# Mutating a minibinder against a Thermofilum THUMP domain-containing protein

The target, a THUMP domain-containing protein from Thermofilum (possibly one domain of it): MVCHEVIVSVESGHENRVARDLLDLLFPYDTSVNLKEKKAGKIILNTCINAEALASVLKKYPVRHLLKVKFVVRRIAGSDINKVVEEVVSFFTQNRVPVGKISVRLGKLEGWKQEFYTQIMERLRKAGLLNTNKGTYTIEVDEHGDVLLTEVVYTRESPKT

The starting design, a 79-residue minibinder: MLAFFKDPDKFLKINLKARKKLGKYKDKSGIEKLSTPEARKKFIEKLKDEFAKDGVTDEELTELLNLAIDFWMNYIKSQ

Modelled complex:
């Protein structure tokens, strides 16, 4: 059984309510679900259900004050840029996930991250994985230098009226 | 694992009802009142007829409520 981090964006001031409601909602699907971290506007959970199941549950049973949920499919420790690039590219090429839009997000550190971005975009473009309109995956670099491969499984719809 | 736990939508429905019954035990002192086997048995016994109407056997209800009580006790302690 493989378990994953889930990064949850919440309306500020509602972290306790959202954490409790998410745990209640997910408990029937994963009795081991647990809270890893709670801070202003953000909750991190650990769960052993997969991303597709999580997306389905959240769509069927909306949670108040929930802004966005990202499923961490892979965490890659910050290290040599070439090693990290190879691991990222290998993940997408080997898994042959249904191709969608792939968003690469970089932190505020420019040198290493700029070359990382350039290499990733070029490699994914050549593999035919970058040029789609249906992607839900992102590639992010966190504050500790780790590279996160995330899948957006929920985004709150903006009200039009 | 019991049969209704394999149907997540039914499990969710029953879990939400069980959560309402546990509502008055939301804090540390409340949930700890259910920490002994005797207290849990008494609490579960009061609920058997209601949950039987939803097709939940006594064994299924007992397993659900023990899991839920342990889960929430651990959550409250982590706060």
């Amino acid at each position: 059984m493989v378990c994953h981090e889930v990064i949850v964006s919440v309306e500020s001031g509602h972290e306790n309510r959202v954490a409790r409601d998410l745990l209640d909602l997910l408990f029937p699907y994963d009795t081991s679900v647990n809270l890893k971290e709670k801070k202003a506007g953000k909750i991190i959970l650990n769960t052993c259900i997969n991303a597709e199941a999580l997306a389905s549950v959240l769509k069927k049973y909306p949670v108040r004050h929930l802004l966005k949920v990202k499923f961490v499919v892979r965490r890659i420790a910050g290290s040599d840029i070439n090693k990290v690039v190879e691991e990222v590219v290998s993940f997408f090429t080997q898994n042959r996930v249904p191709v969608g839009k792939i968003s690469v997000r970089l932190g505020k550190l420019e040198g290493w991250k700029q070359e990382f971005y350039t290499q990733i975009m070029e490699r994914l473009r050549k593999a035919g994985l970058l040029n789609t309109n249906k992607g839900t995956y992102t590639i992010e670099v966190d504050e500790h230098g780790d590279v996160l491969l995330t899948e957006v499984v929920y985004t709150r719809e903006s009200p039009k009226t | 694992m019991l049969a209704f736990f394999k149907d997540p939508d039914k499990f969710l429905k029953i879990n939400l009802k069980a959560r309402k019954k546990l509502g008055k035990y939301k804090d540390k002192s409340g949930i700890e009142k259910l920490s002994t086997p005797e207290a849990r048995k008494k609490f579960i016994e009061k609920l058997k007829d209601e949950f039987a109407k939803d097709g939940v056997t006594d064994e299924e209800l007992t397993e659900l409520l023990n899991l839920a009580i342990d889960f929430w006790m651990n959550y409250i302690k982590s706060q």

The site centers on a helical stretch of the target that presents nonpolar Leu23, Leu25, Phe27 and Pro28 alongside charged Arg20 and Asp24. Tyr29, Val33, Lys38, Lys60 and Tyr61 complete the surface, which the binder meets mainly with helices 1 and 4.

All structures and binding changes here come from computational prediction, not from lab measurement. Each step makes one mutation in the incumbent, the best design so far, and is compared with it.

## Step 1: F71I

Binder Phe71, on helix 4, rests against target Leu23, Phe27 and Val33. Isoleucine keeps the position hydrophobic but is smaller and branches near the backbone.

The variant ranks lower and is set aside. It cannot be placed on the target with confidence, so there are no new contacts to read. A broad, flat ring probably covers this patch in a way isoleucine cannot.

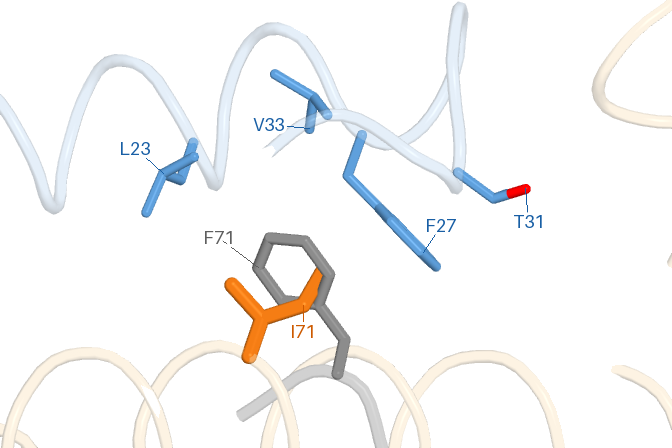
F71I beside target Leu23, Phe27, Thr31 and Val33, with the old side chain in gray, the new one in orange and target residues in blue. Only one of the repeated predictions is pictured each time, with dashes for its possible hydrogen bonds; the text counts only contacts that most of the models share.

## Step 2: F71Y

Tyrosine at the same position keeps the ring that meets target Leu23, Phe27 and Val33, and adds a hydroxyl.

Computed binding goes down, again without a reliable bound structure, so Phe71 stays. The hydroxyl may crowd the patch or be buried without a partner. Together, the two variants suggest a need for both an aromatic shape and a nonpolar tip.

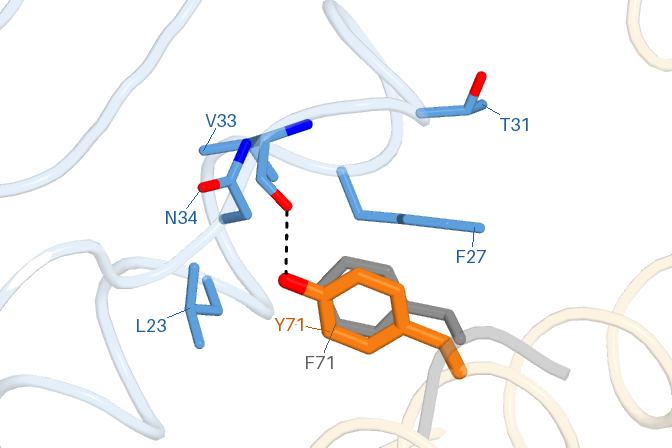
F71Y with target Leu23, Phe27, Thr31, Val33 and Asn34.

## Step 3: F11S

On binder helix 1, Phe11 lies against target Pro28. The mutation trades its ring for a small, polar serine.

This is a predicted loss, and the binder's placement becomes uncertain. Aromatic rings pack well on proline, and serine likely leaves that surface uncovered. Phe11 is retained.

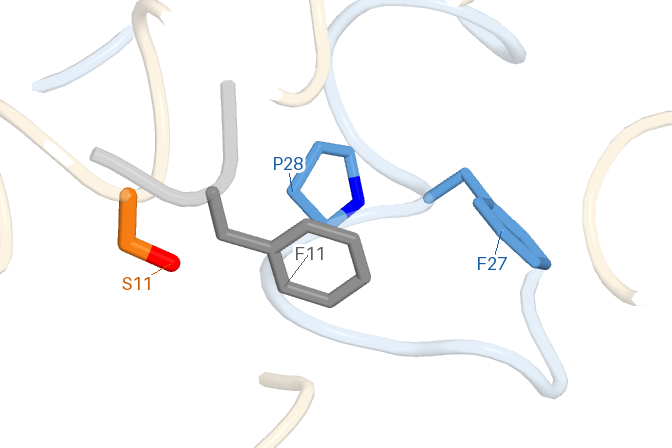
F11S near target Phe27 and Pro28.

## Step 4: D9E

Binder Asp9, on helix 1, forms a salt bridge with target Lys60 and a hydrogen bond with Tyr61. Glutamate carries the same charge one carbon farther out.

The variant ranks higher and becomes the incumbent. Glu9 keeps both interactions and adds a hydrogen bond to target Tyr29, while binder Arg19 gains a salt bridge with target Asp21. The extra reach plausibly positions the carboxylate better among its partners.

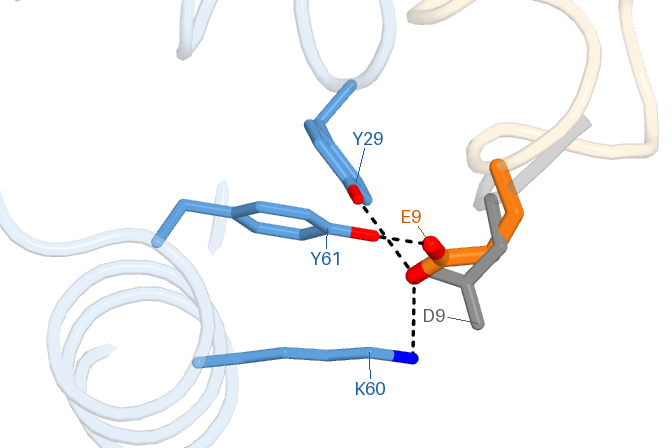
D9E with target Tyr29, Lys60 and Tyr61.

## Step 5: N15S

In the incumbent, Asn15 of binder helix 1 sits against target Pro28. Serine is also polar, but shorter.

Computed binding goes down, and the mutation is dropped. Ser15 only grazes Pro28, and binder Tyr75 loses a contact with target Arg20. The shorter side chain probably leaves a gap in the interface.

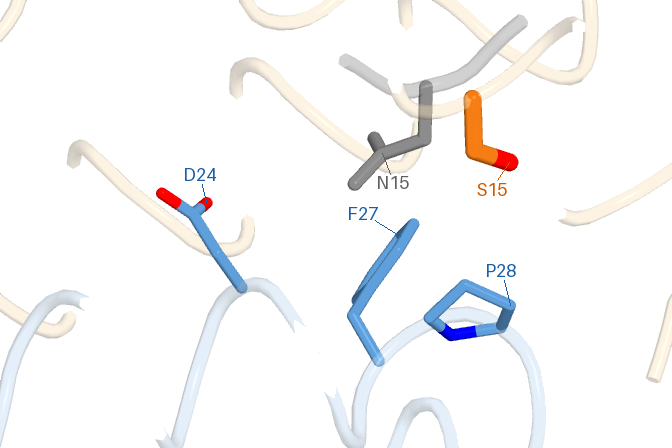
N15S beside target Asp24, Phe27 and Pro28.

## Step 6: L67I

Binder Leu67, on helix 4, makes only glancing contact with target Phe27. Isoleucine has the same atoms, branched differently.

The result is a predicted loss, so leucine stays. Ile67 actually packs against target Phe27 and Thr31, which means the contacts do not explain the outcome. Its branching may suit the helix less well.

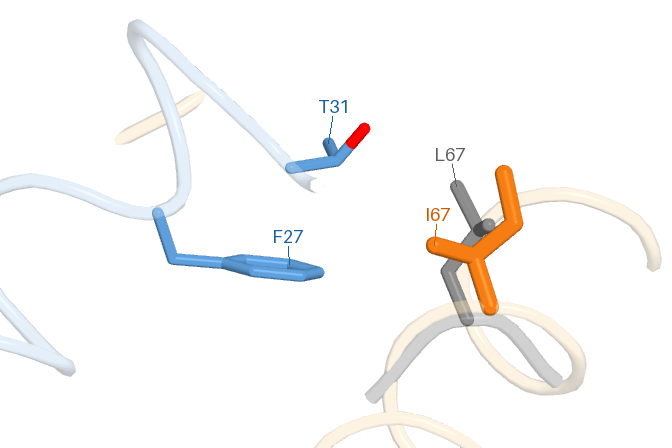
L67I near target Phe27 and Thr31.

## Step 7: N15L

Binder Asn15, still against target Pro28, now becomes leucine, similar in size but nonpolar.

Computed binding goes up sharply, and this variant takes over as the incumbent. Leu15 packs against both target Asp24 and Pro28. Other contacts shift too: binder Pro8 meets target Pro28, and binder Leu67 settles onto target Phe27. Binder Arg19 now lies against target Arg20, giving up its packing on Asp24 and its salt bridge with Asp21, while binder Trp72 leaves Arg20.

Read alongside N15S, this suggests that position 15 needs enough hydrophobic bulk to fill the space beside Pro28. Burying leucine also avoids the cost of stripping water from an amide.

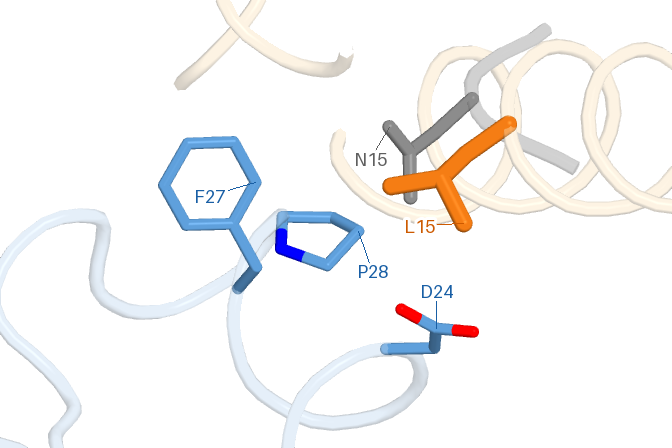
N15L beside target Asp24, Phe27 and Pro28.

## Step 8: A68R

Binder Ala68, on helix 4, just brushes target Phe27. Arginine puts a long, positively charged side chain in its place.

The variant ranks far lower and is discarded. Arg68 does form a salt bridge with target Asp24, and binder Trp72 regains contact with target Arg20, so the contacts alone do not account for the drop. Fitting a bulky, charged group so close to Phe27 may cost more than the bridge returns.

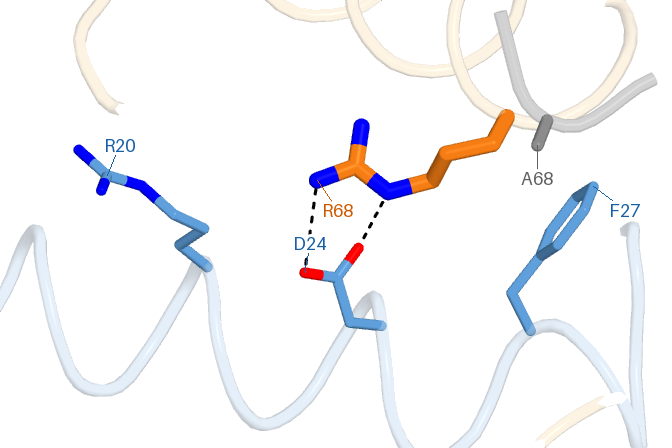
A68R with target Arg20, Asp24 and Phe27.

## Step 9: G23D

Gly23, on binder helix 1, has no lasting contact with the target. Aspartate gives it a short, acidic side chain.

This is a predicted gain, and the mutation joins D9E and N15L in the incumbent. Binder Asp23 forms a salt bridge with target Arg20, and binder Glu9 now packs against target Tyr61. The new charge pair is the likely reason, and it may also ease repulsion between target Arg20 and binder Arg19.

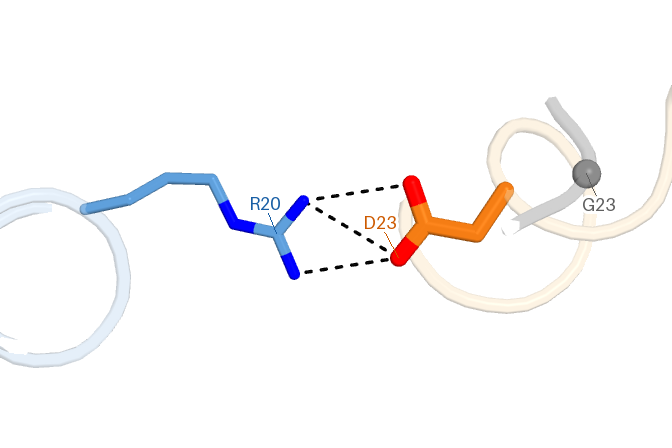
G23D with target Arg20.

## Step 10: P37E

Binder Pro37, in helix 3, makes no consistent contact with the target. Glutamate replaces its rigid ring with a flexible, charged side chain.

Computed binding is essentially unchanged, and the incumbent stands. Glu37 finds no partner on the target either, as expected for a position away from the interface.

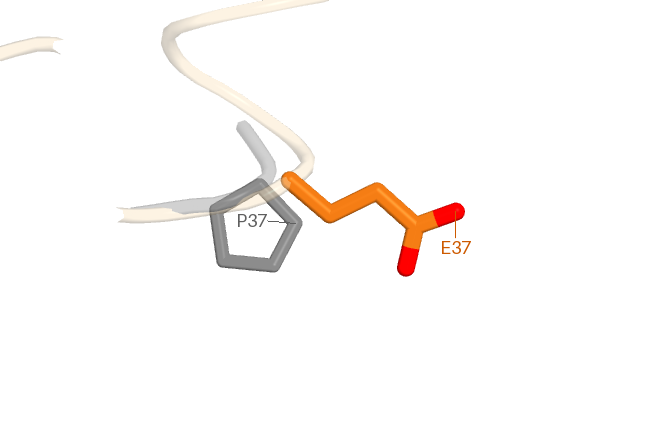
P37E, with no target residue close enough to be drawn.

## Step 11: W72K

Binder Trp72, on helix 4, donates a hydrogen bond to target Asp24. Lysine replaces the indole ring with a flexible chain ending in a positive charge.

A large predicted loss follows, with no trustworthy placement of the binder, so Trp72 remains. Charge complementarity with Asp24 is apparently not enough. The rigid indole may both aim the hydrogen bond and support the surrounding packing.

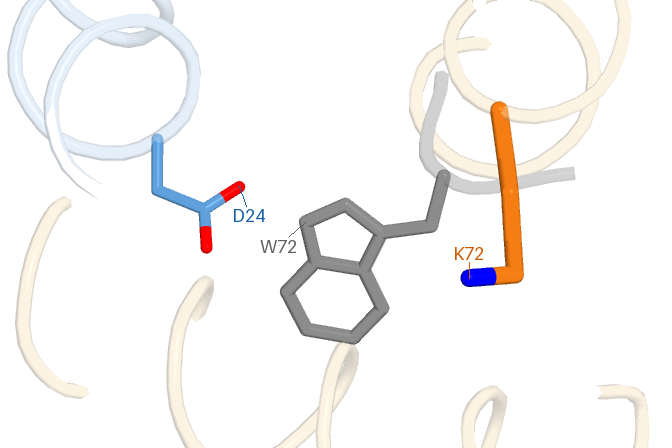
W72K with target Asp24.

## Step 12: K21D

Binder Lys21, on helix 1, has no regular partner on the target. Aspartate shortens the side chain and reverses its charge.

The variant ranks much lower and is not kept. Binder Asp21 also makes no stable contact with the target, so the contacts offer no explanation. The effect could be indirect, through the binder's own helix or charge balance.

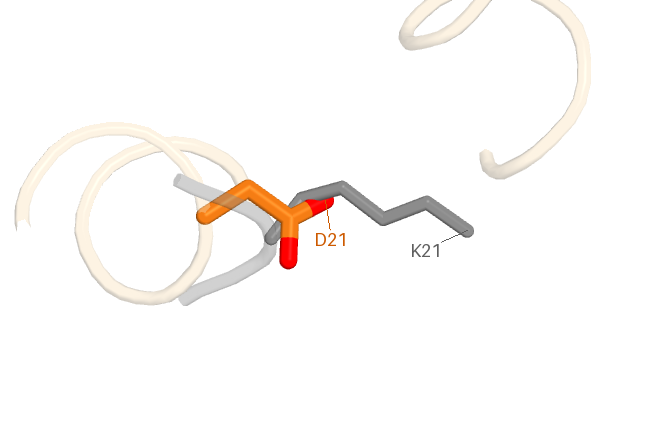
K21D, with the old binder laid onto the new pose and no target residue close enough to be drawn.

## Step 13: A68R

Binder Ala68, still only brushing target Phe27, is changed to arginine again, this time in an incumbent carrying G23D.

Computed binding goes down steeply, and alanine stays. Arg68 again bridges to target Asp24. Binder Arg19 pairs with target Asp21 and binder Trp72 meets target Arg20, but binder Glu9 loses both its hydrogen bond and its packing with target Tyr61. That loss did not accompany the earlier A68R, so a poor fit for arginine itself is the more plausible common cause.

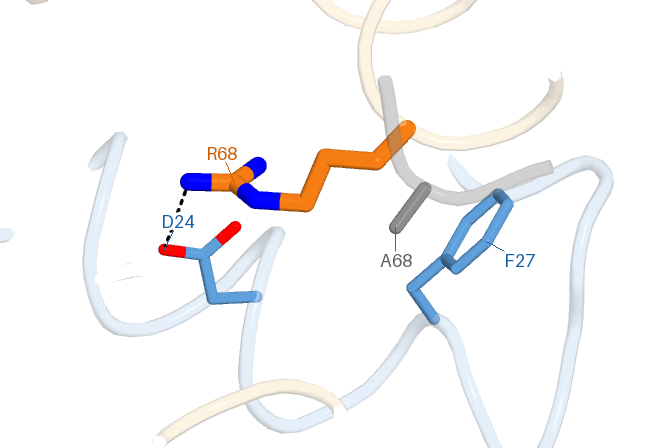
A68R beside target Asp24 and Phe27.

## Step 14: L12I

Binder Leu12, on helix 1, nestles among target Leu25, Pro28 and Tyr61. Isoleucine moves the branch point toward the backbone.

The variant ranks lower, leaving the incumbent in place. Ile12 keeps those contacts and adds target Tyr29, and binder Phe5 reaches target Pro28. However, binder Phe11 comes away from target Phe27 and Pro28. The altered shape seems to displace a valuable neighbor, consistent with the predicted loss for F11S.

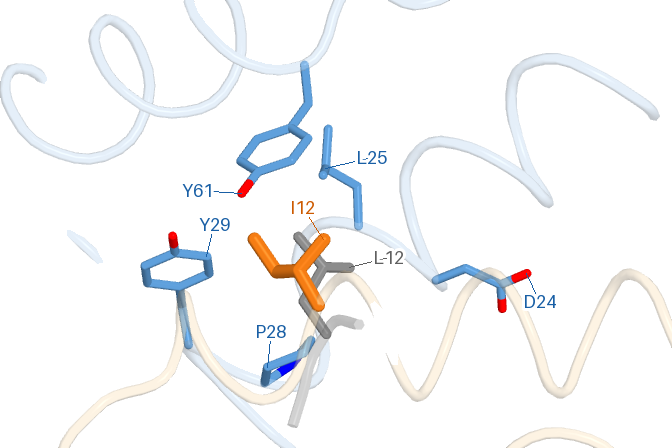
L12I among target Asp24, Leu25, Pro28, Tyr29 and Tyr61.

## Step 15: E9Y

Binder Glu9 forms a salt bridge with target Lys60, and both hydrogen-bonds to and packs against Tyr61. Tyrosine offers an uncharged ring with a hydroxyl.

The predicted loss is large, and no dependable bound structure emerges. Tyrosine cannot make the salt bridge and may be too bulky here. Given D9E, this position appears to need a carboxylate with sufficient reach, and Glu9 is kept.

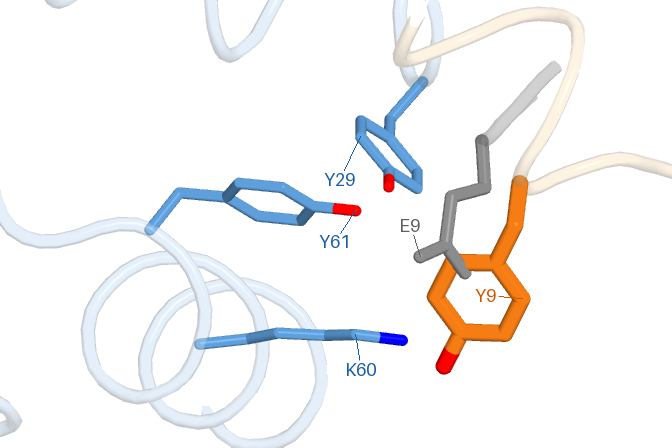
E9Y, with the variant laid onto the earlier design's pose, near target Tyr29, Lys60 and Tyr61.

## Step 16: A3P

Ala3, in the binder's N-terminal loop, forms no persistent contact with the target. Proline restricts the backbone there.

The two designs rank about level, so the incumbent is retained. Pro3 also stays clear of the target, and this loop position probably has little influence on the interface.

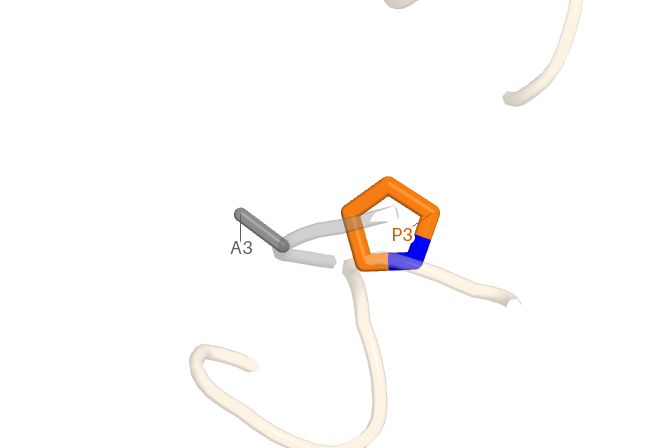
A3P, with no target residue close enough to be drawn.

## The final design

The overall best design carries D9E, N15L and G23D. It ranks far higher than the start, and its interface is predicted with confidence.

Final sequence: MLAFFKDPEKFLKILLKARKKLDKYKDKSGIEKLSTPEARKKFIEKLKDEFAKDGVTDEELTELLNLAIDFWMNYIKSQ

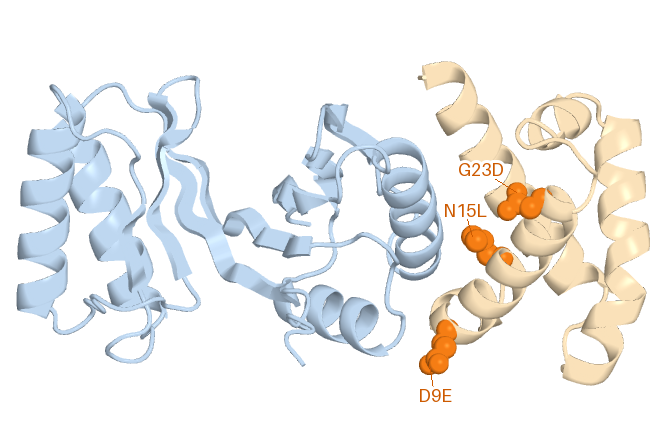
The whole final complex, with the target in pale blue, the binder in pale orange and the side chains that differ from the start as orange spheres.

## What this target wants from a binder

The predictions favor a closely fitted hydrophobic center. On binder helix 1, that means phenylalanine at 11 against target Phe27 and Pro28, leucine at 12 against Leu25, Pro28 and Tyr61, and leucine at 15 against Asp24 and Pro28. On helix 4, it means phenylalanine at 71 over target Leu23, Phe27 and Val33, with leucine at 67 and a small alanine at 68.

Around that center, they favor binder Glu9 facing target Lys60 and Tyr61, binder Asp23 facing target Arg20, and binder Trp72 hydrogen-bonded to target Asp24. Binder Pro8, Arg19, Tyr75 and Gln79 also contact the target in the model, but their preferences are untested.

The predictions argue against serine at binder positions 11 or 15, isoleucine at 12, 67 or 71, and tyrosine at 9 or 71. They also disfavor reaching for target Asp24 with arginine at 68 or lysine at 72, and, for unclear reasons, replacing binder Lys21 with aspartate. An added contact does not guarantee a predicted gain: the side chain's shape and its effect on its neighbors appear to matter too.